# Nanobody mutations against a bacterial HD superfamily hydrolase

The nanobody covers a surface of a bacterial HD superfamily hydrolase made largely of loops, with helices alongside. One loop presents a tyrosine, a proline and a tryptophan close together, while a second offers exposed backbone and a glutamate. All structures and outcomes here are predicted by computer, and none has been checked at the bench.

Target sequence: MNSRISKPLLGLLRSRFELDWHGIHGVRHWARVRRNGLLLAQSTGADVAVVEYFAFVHDVARVNDDYDPWHGERAAEFAFSLCPQTIDLKRSQLKKLTDACREHSEGYTEADITVMTCWDADRLDLGRVGIRPNPEYLCTSAAKDPGVLEAAYRRSLPDYHV

Starting nanobody: QVQLQESGGGLVQAGGSLRLSCAASGTISSIYASGWYRQAPGKERELVASISRDGETDYADSVKGRFTISRDNAKNTVYLQMNSLKPEDTAVYYCAVKLRDSDTGPFTTKYWGQGTQVTVSS

Backbone model:
Amino acid sequence: MNSRISKPLLGLLRSRFELDWHGIHGVRHWARVRRNGLLLAQSTGADVAVVEYFAFVHDVARVNDDYDPWHGERAAEFAFSLCPQTIDLKRSQLKKLTDACREHSEGYTEADITVMTCWDADRLDLGRVGIRPNPEYLCTSAAKDPGVLEAAYRRSLPDYHV
Amino acid sequence: QVQLQESGGGLVQAGGSLRLSCAASGTISSIYASGWYRQAPGKERELVASISRDGETDYADSVKGRFTISRDNAKNTVYLQMNSLKPEDTAVYYCAVKLRDSDTGPFTTKYWGQGTQVTVSS
Repeated sequence: MNSRISKPLLGLLRSRFELDWHGIHGVRHWARVRRNGLLLAQSTGADVAVVEYFAFVHDVARVNDDYDPWHGERAAEFAFSLCPQTIDLKRSQLKKLTDACREHSEGYTEADITVMTCWDADRLDLGRVGIRPNPEYLCTSAAKDPGVLEAAYRRSLPDYHV
Repeated sequence: QVQLQESGGGLVQAGGSLRLSCAASGTISSIYASGWYRQAPGKERELVASISRDGETDYADSVKGRFTISRDNAKNTVYLQMNSLKPEDTAVYYCAVKLRDSDTGPFTTKYWGQGTQVTVSS
């Protein structure tokens, strides 16, 4: 009931997304990023609304699964266009969301705490592409915790079973 | 390391044209993508045009049909042809490149030029 990822929003995301819905950059990735982000936010105090929207928007504008250097900029533009009707954020929250999307692939580690939490949530899911997250490219102390890192990494592996 | 030098900005009347150039030097073999951003006073920087290593281009809706990005690989230079200019196009225009560096794993590095002013008078 209290999901910020509404059915209308999910429909817009599905229609915008050009790749395999269940591929390495699709809805399963987004769900794990949301899970990671909400967990981290308990320690970081990040804005959970921004974190949840980031998880589902940040890769929606990809046109391939390889190197797509401007997909963050396209995601930010798309998110901006959906506010306030489908993405319910104040202007200051929307700025954090679009900043997080725009630069999420750049390896940056210093920003607003909500933006850093978003980036860490995404970077903790790198096992899906065969990469163990490197603490040097994580932003928050919460994400650098070995237990948090290992658990998120394992969830992101292709052969993960509950 | 990559150095970027923009040129071609200036003052132009509405409806006019300008051609921006961005010459790259240094370790240019690592350049994966190039783009032009702009930032008007009091606004956030925005991507207006991009070109990938494979030559694929993309444009912001506000400039489609008026701006054209292109590349001359022999000169290591990226161009932005700006036609039918409007006062709303007034901004500092920045060339940017993204490098793929094996030392950064899955991440890219972005380098910026110093910017060139474009002013479109009504």

Residues are numbered sequentially along each chain, not by an antibody scheme. At the start, binder Y32, A33, Y37, L47, S50, K98 and R100 gather around target Y67, P69 and W70. Further along CDR3, binder P106, F107 and T108 reach the target's S105–G107 loop and the side chains beyond it. Each trial modifies the current lead, the best design so far, which is initially the starting nanobody.

## Trial 1: T104Y

T104Y in CDR3 is expected to hurt. The threonine only grazes target Y137, and with tyrosine the nanobody cannot be placed reliably. A large ring may not fit at this edge, and the mutation is dropped.

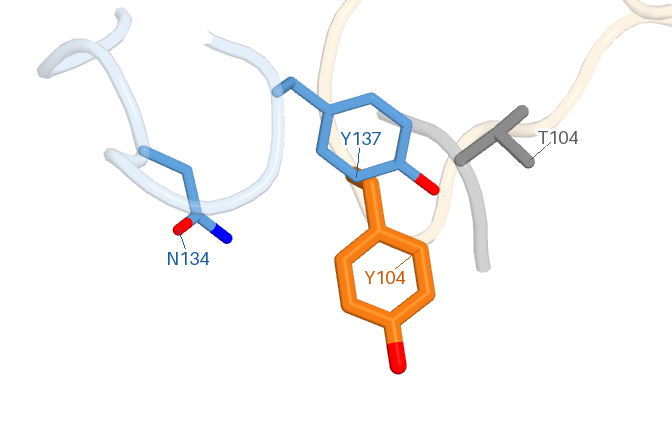
T104Y beside target N134 and Y137, with the old side chain gray, the new one orange and target residues blue. The close-ups each come from a single predicted structure, whose polar contacts are dashed; some don't hold up in repeat predictions, and the text doesn't count them.

## Trial 2: K98R

The CDR3 mutation K98R is expected to hurt, so lysine stays. It lies against target P69 and W70, hydrogen-bonds to the P69 backbone and forms salt bridges with E73 and E106. Arginine keeps the charge but yields no dependable pose, suggesting that lysine's slimmer shape matters too.

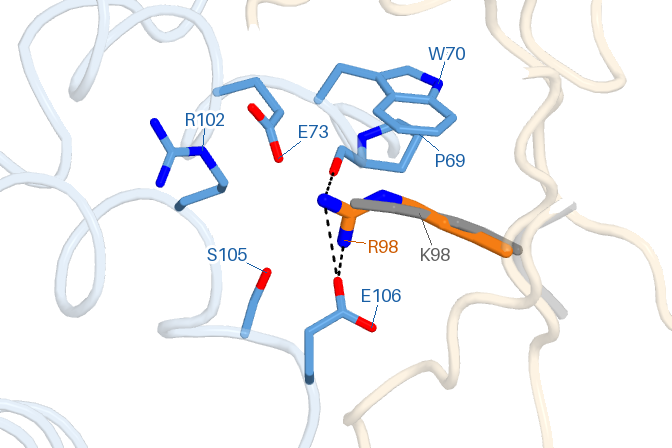
K98R among target P69, W70, E73, R102, S105 and E106.

## Trial 3: K98W/R100L

Together, K98W/R100L are expected to hurt badly, and neither is kept. Both remove positive charge from CDR3: tryptophan cannot form the lysine's salt bridges, and leucine replaces an arginine resting on target Y67. No trustworthy pose emerges, and the two effects cannot be separated here.

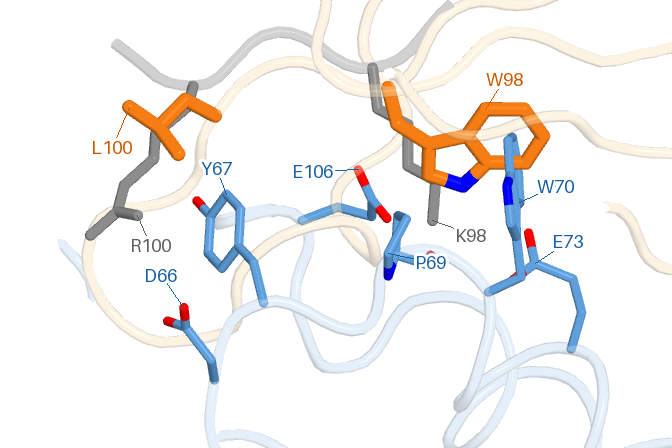
K98W/R100L laid onto the earlier design's pose, with target D66, Y67, P69, W70, E73 and E106.

## Trial 4: A33G/P106V

Together, A33G/P106V are expected to help greatly, and the variant becomes the current lead. In CDR1, alanine sits against target P69 and W70, which glycine merely brushes. In CDR3, valine keeps the proline's contact with target I131 but not with L126.

Elsewhere, binder Y37 trades packing on target W70 for a hydrogen bond to it, binder T104 settles against target Y137, and binder K110 loses its salt bridge to target E73. Removing the alanine's methyl may let the nanobody seat better around W70, but neither mutation can be credited alone.

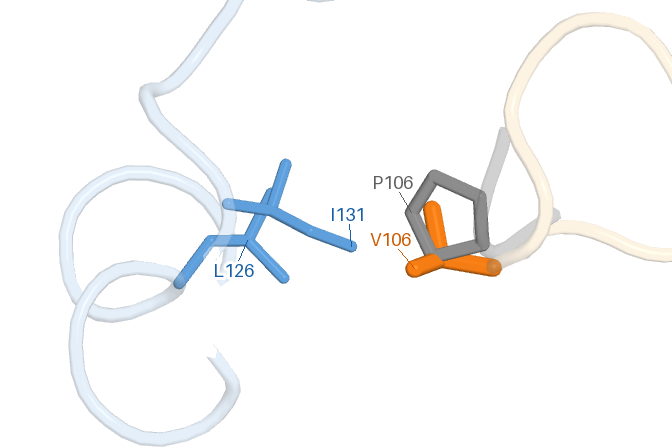
P106V beside target L126 and I131.

## Trial 5: G35K

Introducing G35K into CDR1 is expected to hurt. Lysine presses on target W70, which glycine hardly reaches, and CDR3 gains contacts with the same loop. However, binder Y37 loses its hydrogen bonds to target W70 and E73, and binder E44 its salt bridge to target K95. The added bulk probably disturbs the framework's fit, and glycine stays.

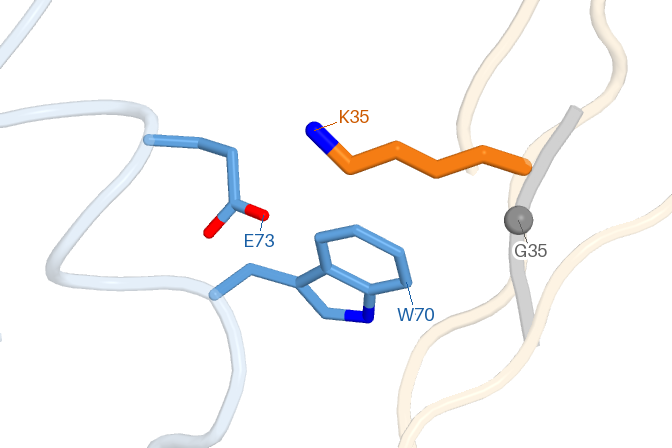
G35K near target W70 and E73.

## Trial 6: S34E

S34E, also in CDR1, is expected to hurt and is set aside. Both side chains only skim target W70, but the pose shifts. Binder K110 regains its salt bridge, while hydrogen bonds from binder Y37 to target W70 and from binder T108 to the target S105 backbone disappear. The cost therefore seems indirect.

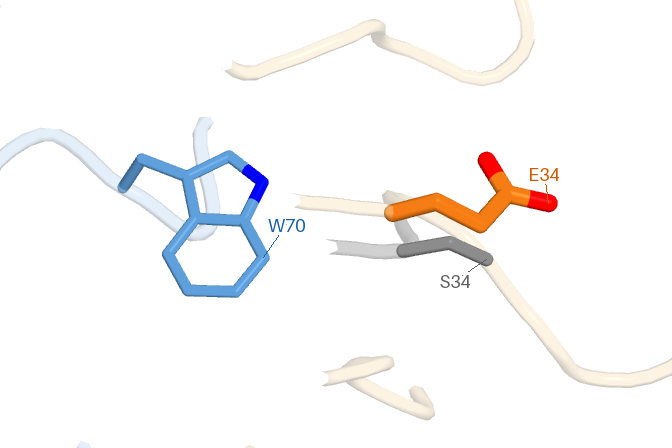
S34E next to target W70.

## Trial 7: F107L

Little change is expected from F107L in CDR3, so phenylalanine stays. Leucine still covers target S105, G107 and Y137 but gives up R123. Meanwhile, binder Y32, S52 and R53 gain contacts with target D66, P69 and Y67, respectively, which may offset the smaller hydrophobic surface.

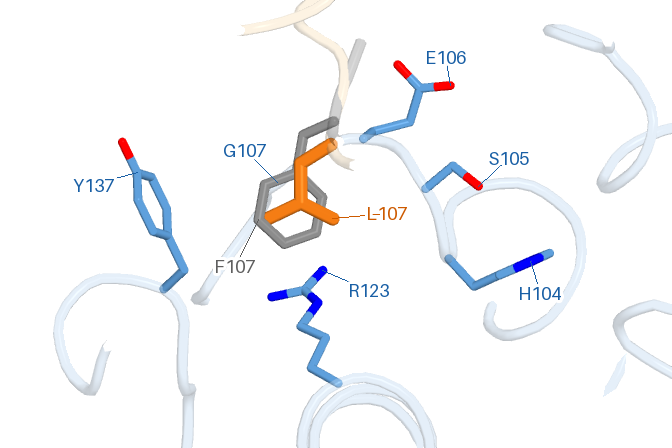
F107L with target H104, S105, E106, G107, R123 and Y137.

## Trial 8: F107I/T109V

The CDR3 pair F107I/T109V is expected to hurt severely and is discarded. Binder F107 rests on target S105, G107, R123 and Y137, whereas T109 has no consistent target contact. The variant has no reliable pose. Isoleucine's branch near the backbone might fit less well than leucine's, or valine might alter the binder's loop.

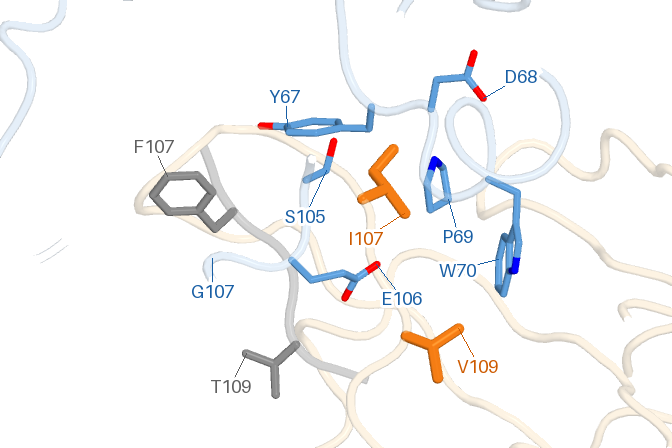
F107I/T109V laid onto the earlier design's pose, with target Y67, D68, P69, W70, S105, E106 and G107.

## Trial 9: G33D

In CDR1, G33D is expected to hurt a great deal. Aspartate meets target Y67 and P69, where glycine only brushes P69 and W70. Binder K98 and K110 gain polar contacts, but binder Y32 no longer packs against target Y67, and binder T108 loses a hydrogen bond to target S105. Crowding a charge against these rings is probably costly, and glycine is retained.

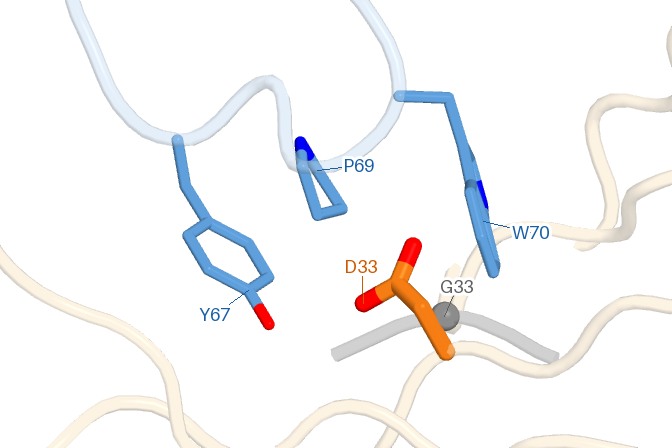
G33D beside target Y67, P69 and W70.

## Trial 10: R100V

R100V in CDR3 is expected neither to help nor to hurt, leaving the current lead unchanged. Valine keeps the packing on target Y67 without arginine's hydrogen bond, and binder K110 recovers its salt bridge to target E73. Nonpolar contact may be most of what this position needs.

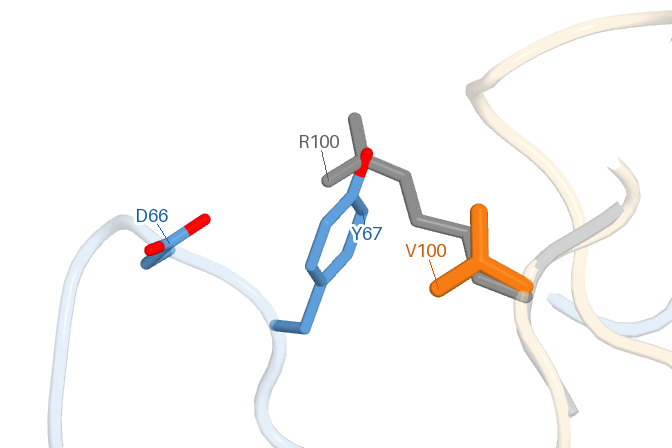
R100V near target D66 and Y67.

## Trial 11: T108Y

T108Y in CDR3 is expected to help and joins the current lead. Threonine's side chain hydrogen-bonds to target E106 and the S105 backbone. Tyrosine instead bonds to the target D68 backbone and lies against D68, P69 and S105, while the main-chain bond to S105 persists. The ring plausibly helps by spanning both target loops.

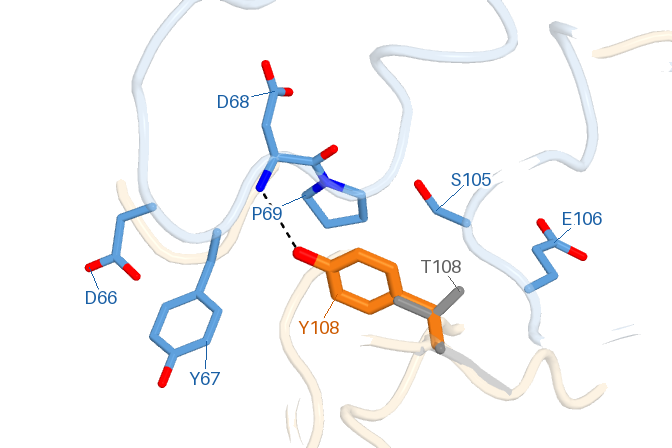
T108Y among target D66, Y67, D68, P69, S105 and E106.

## Trial 12: Y108H

At the same position, Y108H is expected to hurt. Histidine retains the contact with target P69 and the main-chain bond to S105, but loses the D68 hydrogen bond and the packing on D68 and S105. It appears too short to do tyrosine's job, and is not adopted.

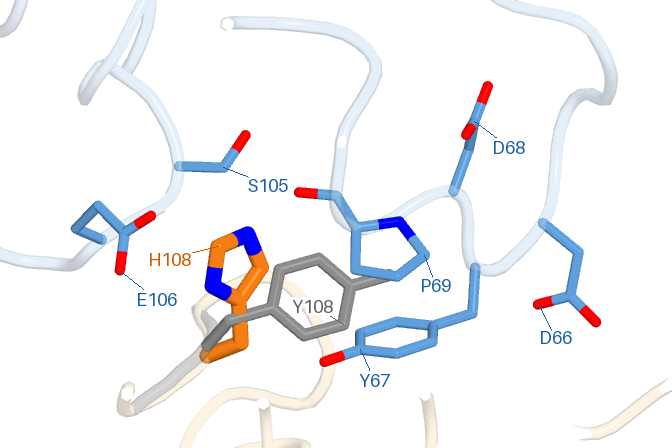
Y108H among target D66, Y67, D68, P69, S105 and E106.

## Trial 13: T104D

No real difference is expected from T104D in CDR3, and threonine remains. Aspartate keeps the contact with target Y137 and adds a hydrogen bond to it. That bond may only repay the cost of drawing a charged group away from water.

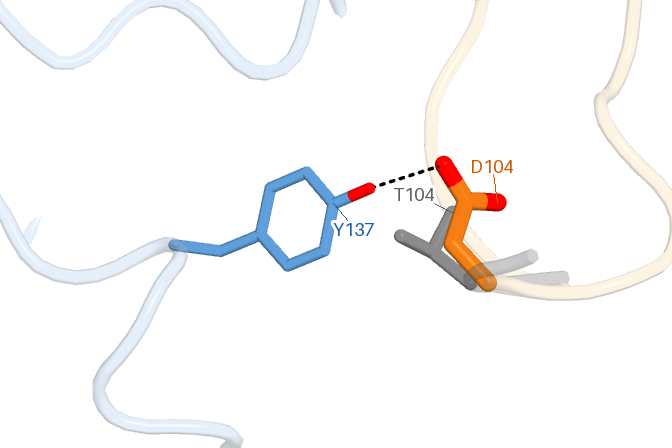
T104D next to target Y137.

## Trial 14: G35L/Y108L

Combining G35L/Y108L is expected to hurt heavily, so the current lead stands. One leucine adds bulk near target W70, and the other cannot make tyrosine's hydrogen bond to target D68. Earlier trials make both plausible culprits, but there is no dependable pose to inspect.

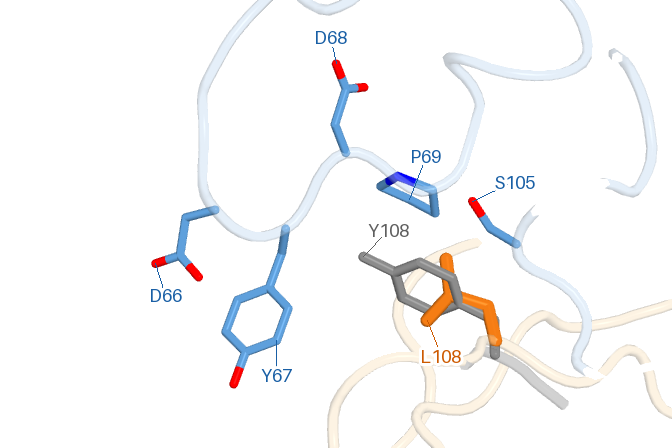
Y108L with target D66, Y67, D68, P69 and S105.

## Trial 15: D58Y/Y108T

The pair D58Y/Y108T is expected to hurt and is not carried forward. In CDR2, tyrosine keeps the contact with target R74 and replaces a like-charge approach to target E77 with packing and a hydrogen bond. In CDR3, threonine restores its earlier bonds but abandons target D68 and P69. Given trial 11, this reversion likely explains the loss, and the effect of D58Y alone remains unknown.

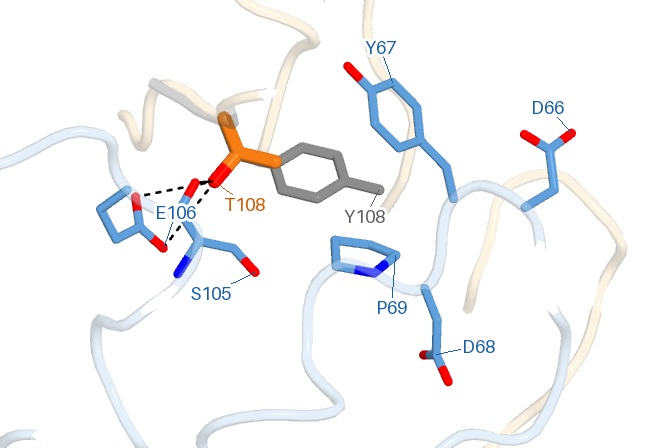
Y108T among target D66, Y67, D68, P69, S105 and E106.

## Trial 16: E56Y

E56Y in CDR2 is expected to help and enters the current lead. Glutamate scarcely reaches target V63, whereas tyrosine packs against it, probably a better match for a nonpolar side chain. Binder D58 and D61 also no longer sit near the like charge of target E77, although binder Y37 loses its hydrogen bond to target E73.

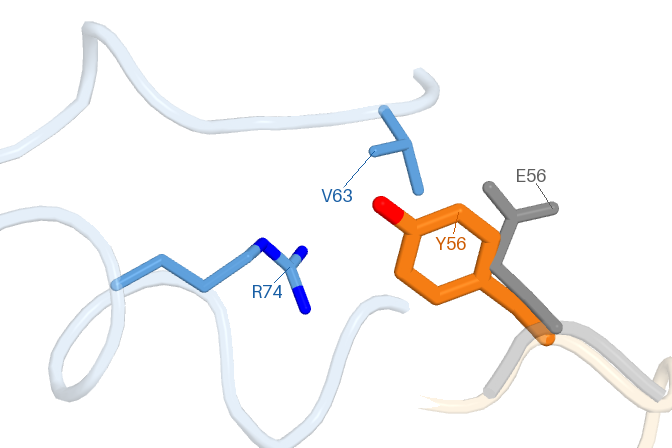
E56Y beside target V63 and R74.

## A33G/E56Y/P106V/T108Y

The best design overall carries A33G/E56Y/P106V/T108Y. Together these mutations are expected to help greatly relative to the start, and the interface is predicted with confidence.

Final nanobody: QVQLQESGGGLVQAGGSLRLSCAASGTISSIYGSGWYRQAPGKERELVASISRDGYTDYADSVKGRFTISRDNAKNTVYLQMNSLKPEDTAVYYCAVKLRDSDTGVFYTKYWGQGTQVTVSS

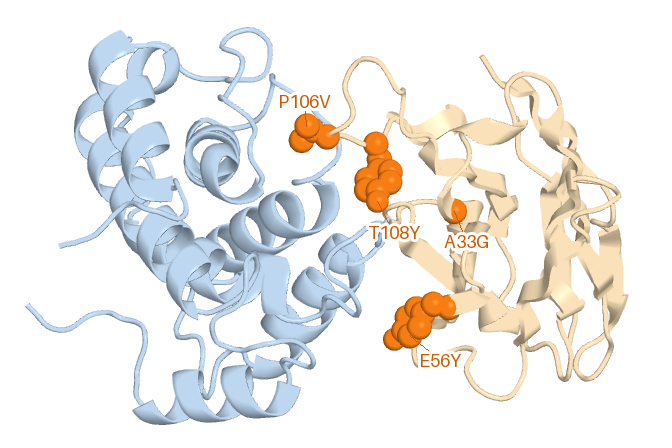
The whole final complex, with the target pale blue, the binder pale orange and side chains that differ from the start as orange spheres.

## What this target wants from a binder

The predictions favor a close fit around target Y67, P69 and W70, supplied by binder Y32, Y37, L47, S50, K98 and R100. Lysine is preferred at binder position 98, where it combines packing, a backbone hydrogen bond and a salt bridge to target E106. Position 100 accepts arginine or valine, and the best design has glycine at 33 and 35.

They also favor tyrosine at binder position 108, linking target D68 and P69 with S105, and at 56, covering target V63. Phenylalanine or leucine suits binder position 107, threonine or aspartate suits 104, and binder V106 rests on target I131.

On the binder, the predictions argue against arginine at 98, tyrosine at 104, shorter side chains at 108, and bulk or charge at 33–35. A new contact is not enough by itself, since a side chain that touches more of the target can cost its neighbours their own interactions.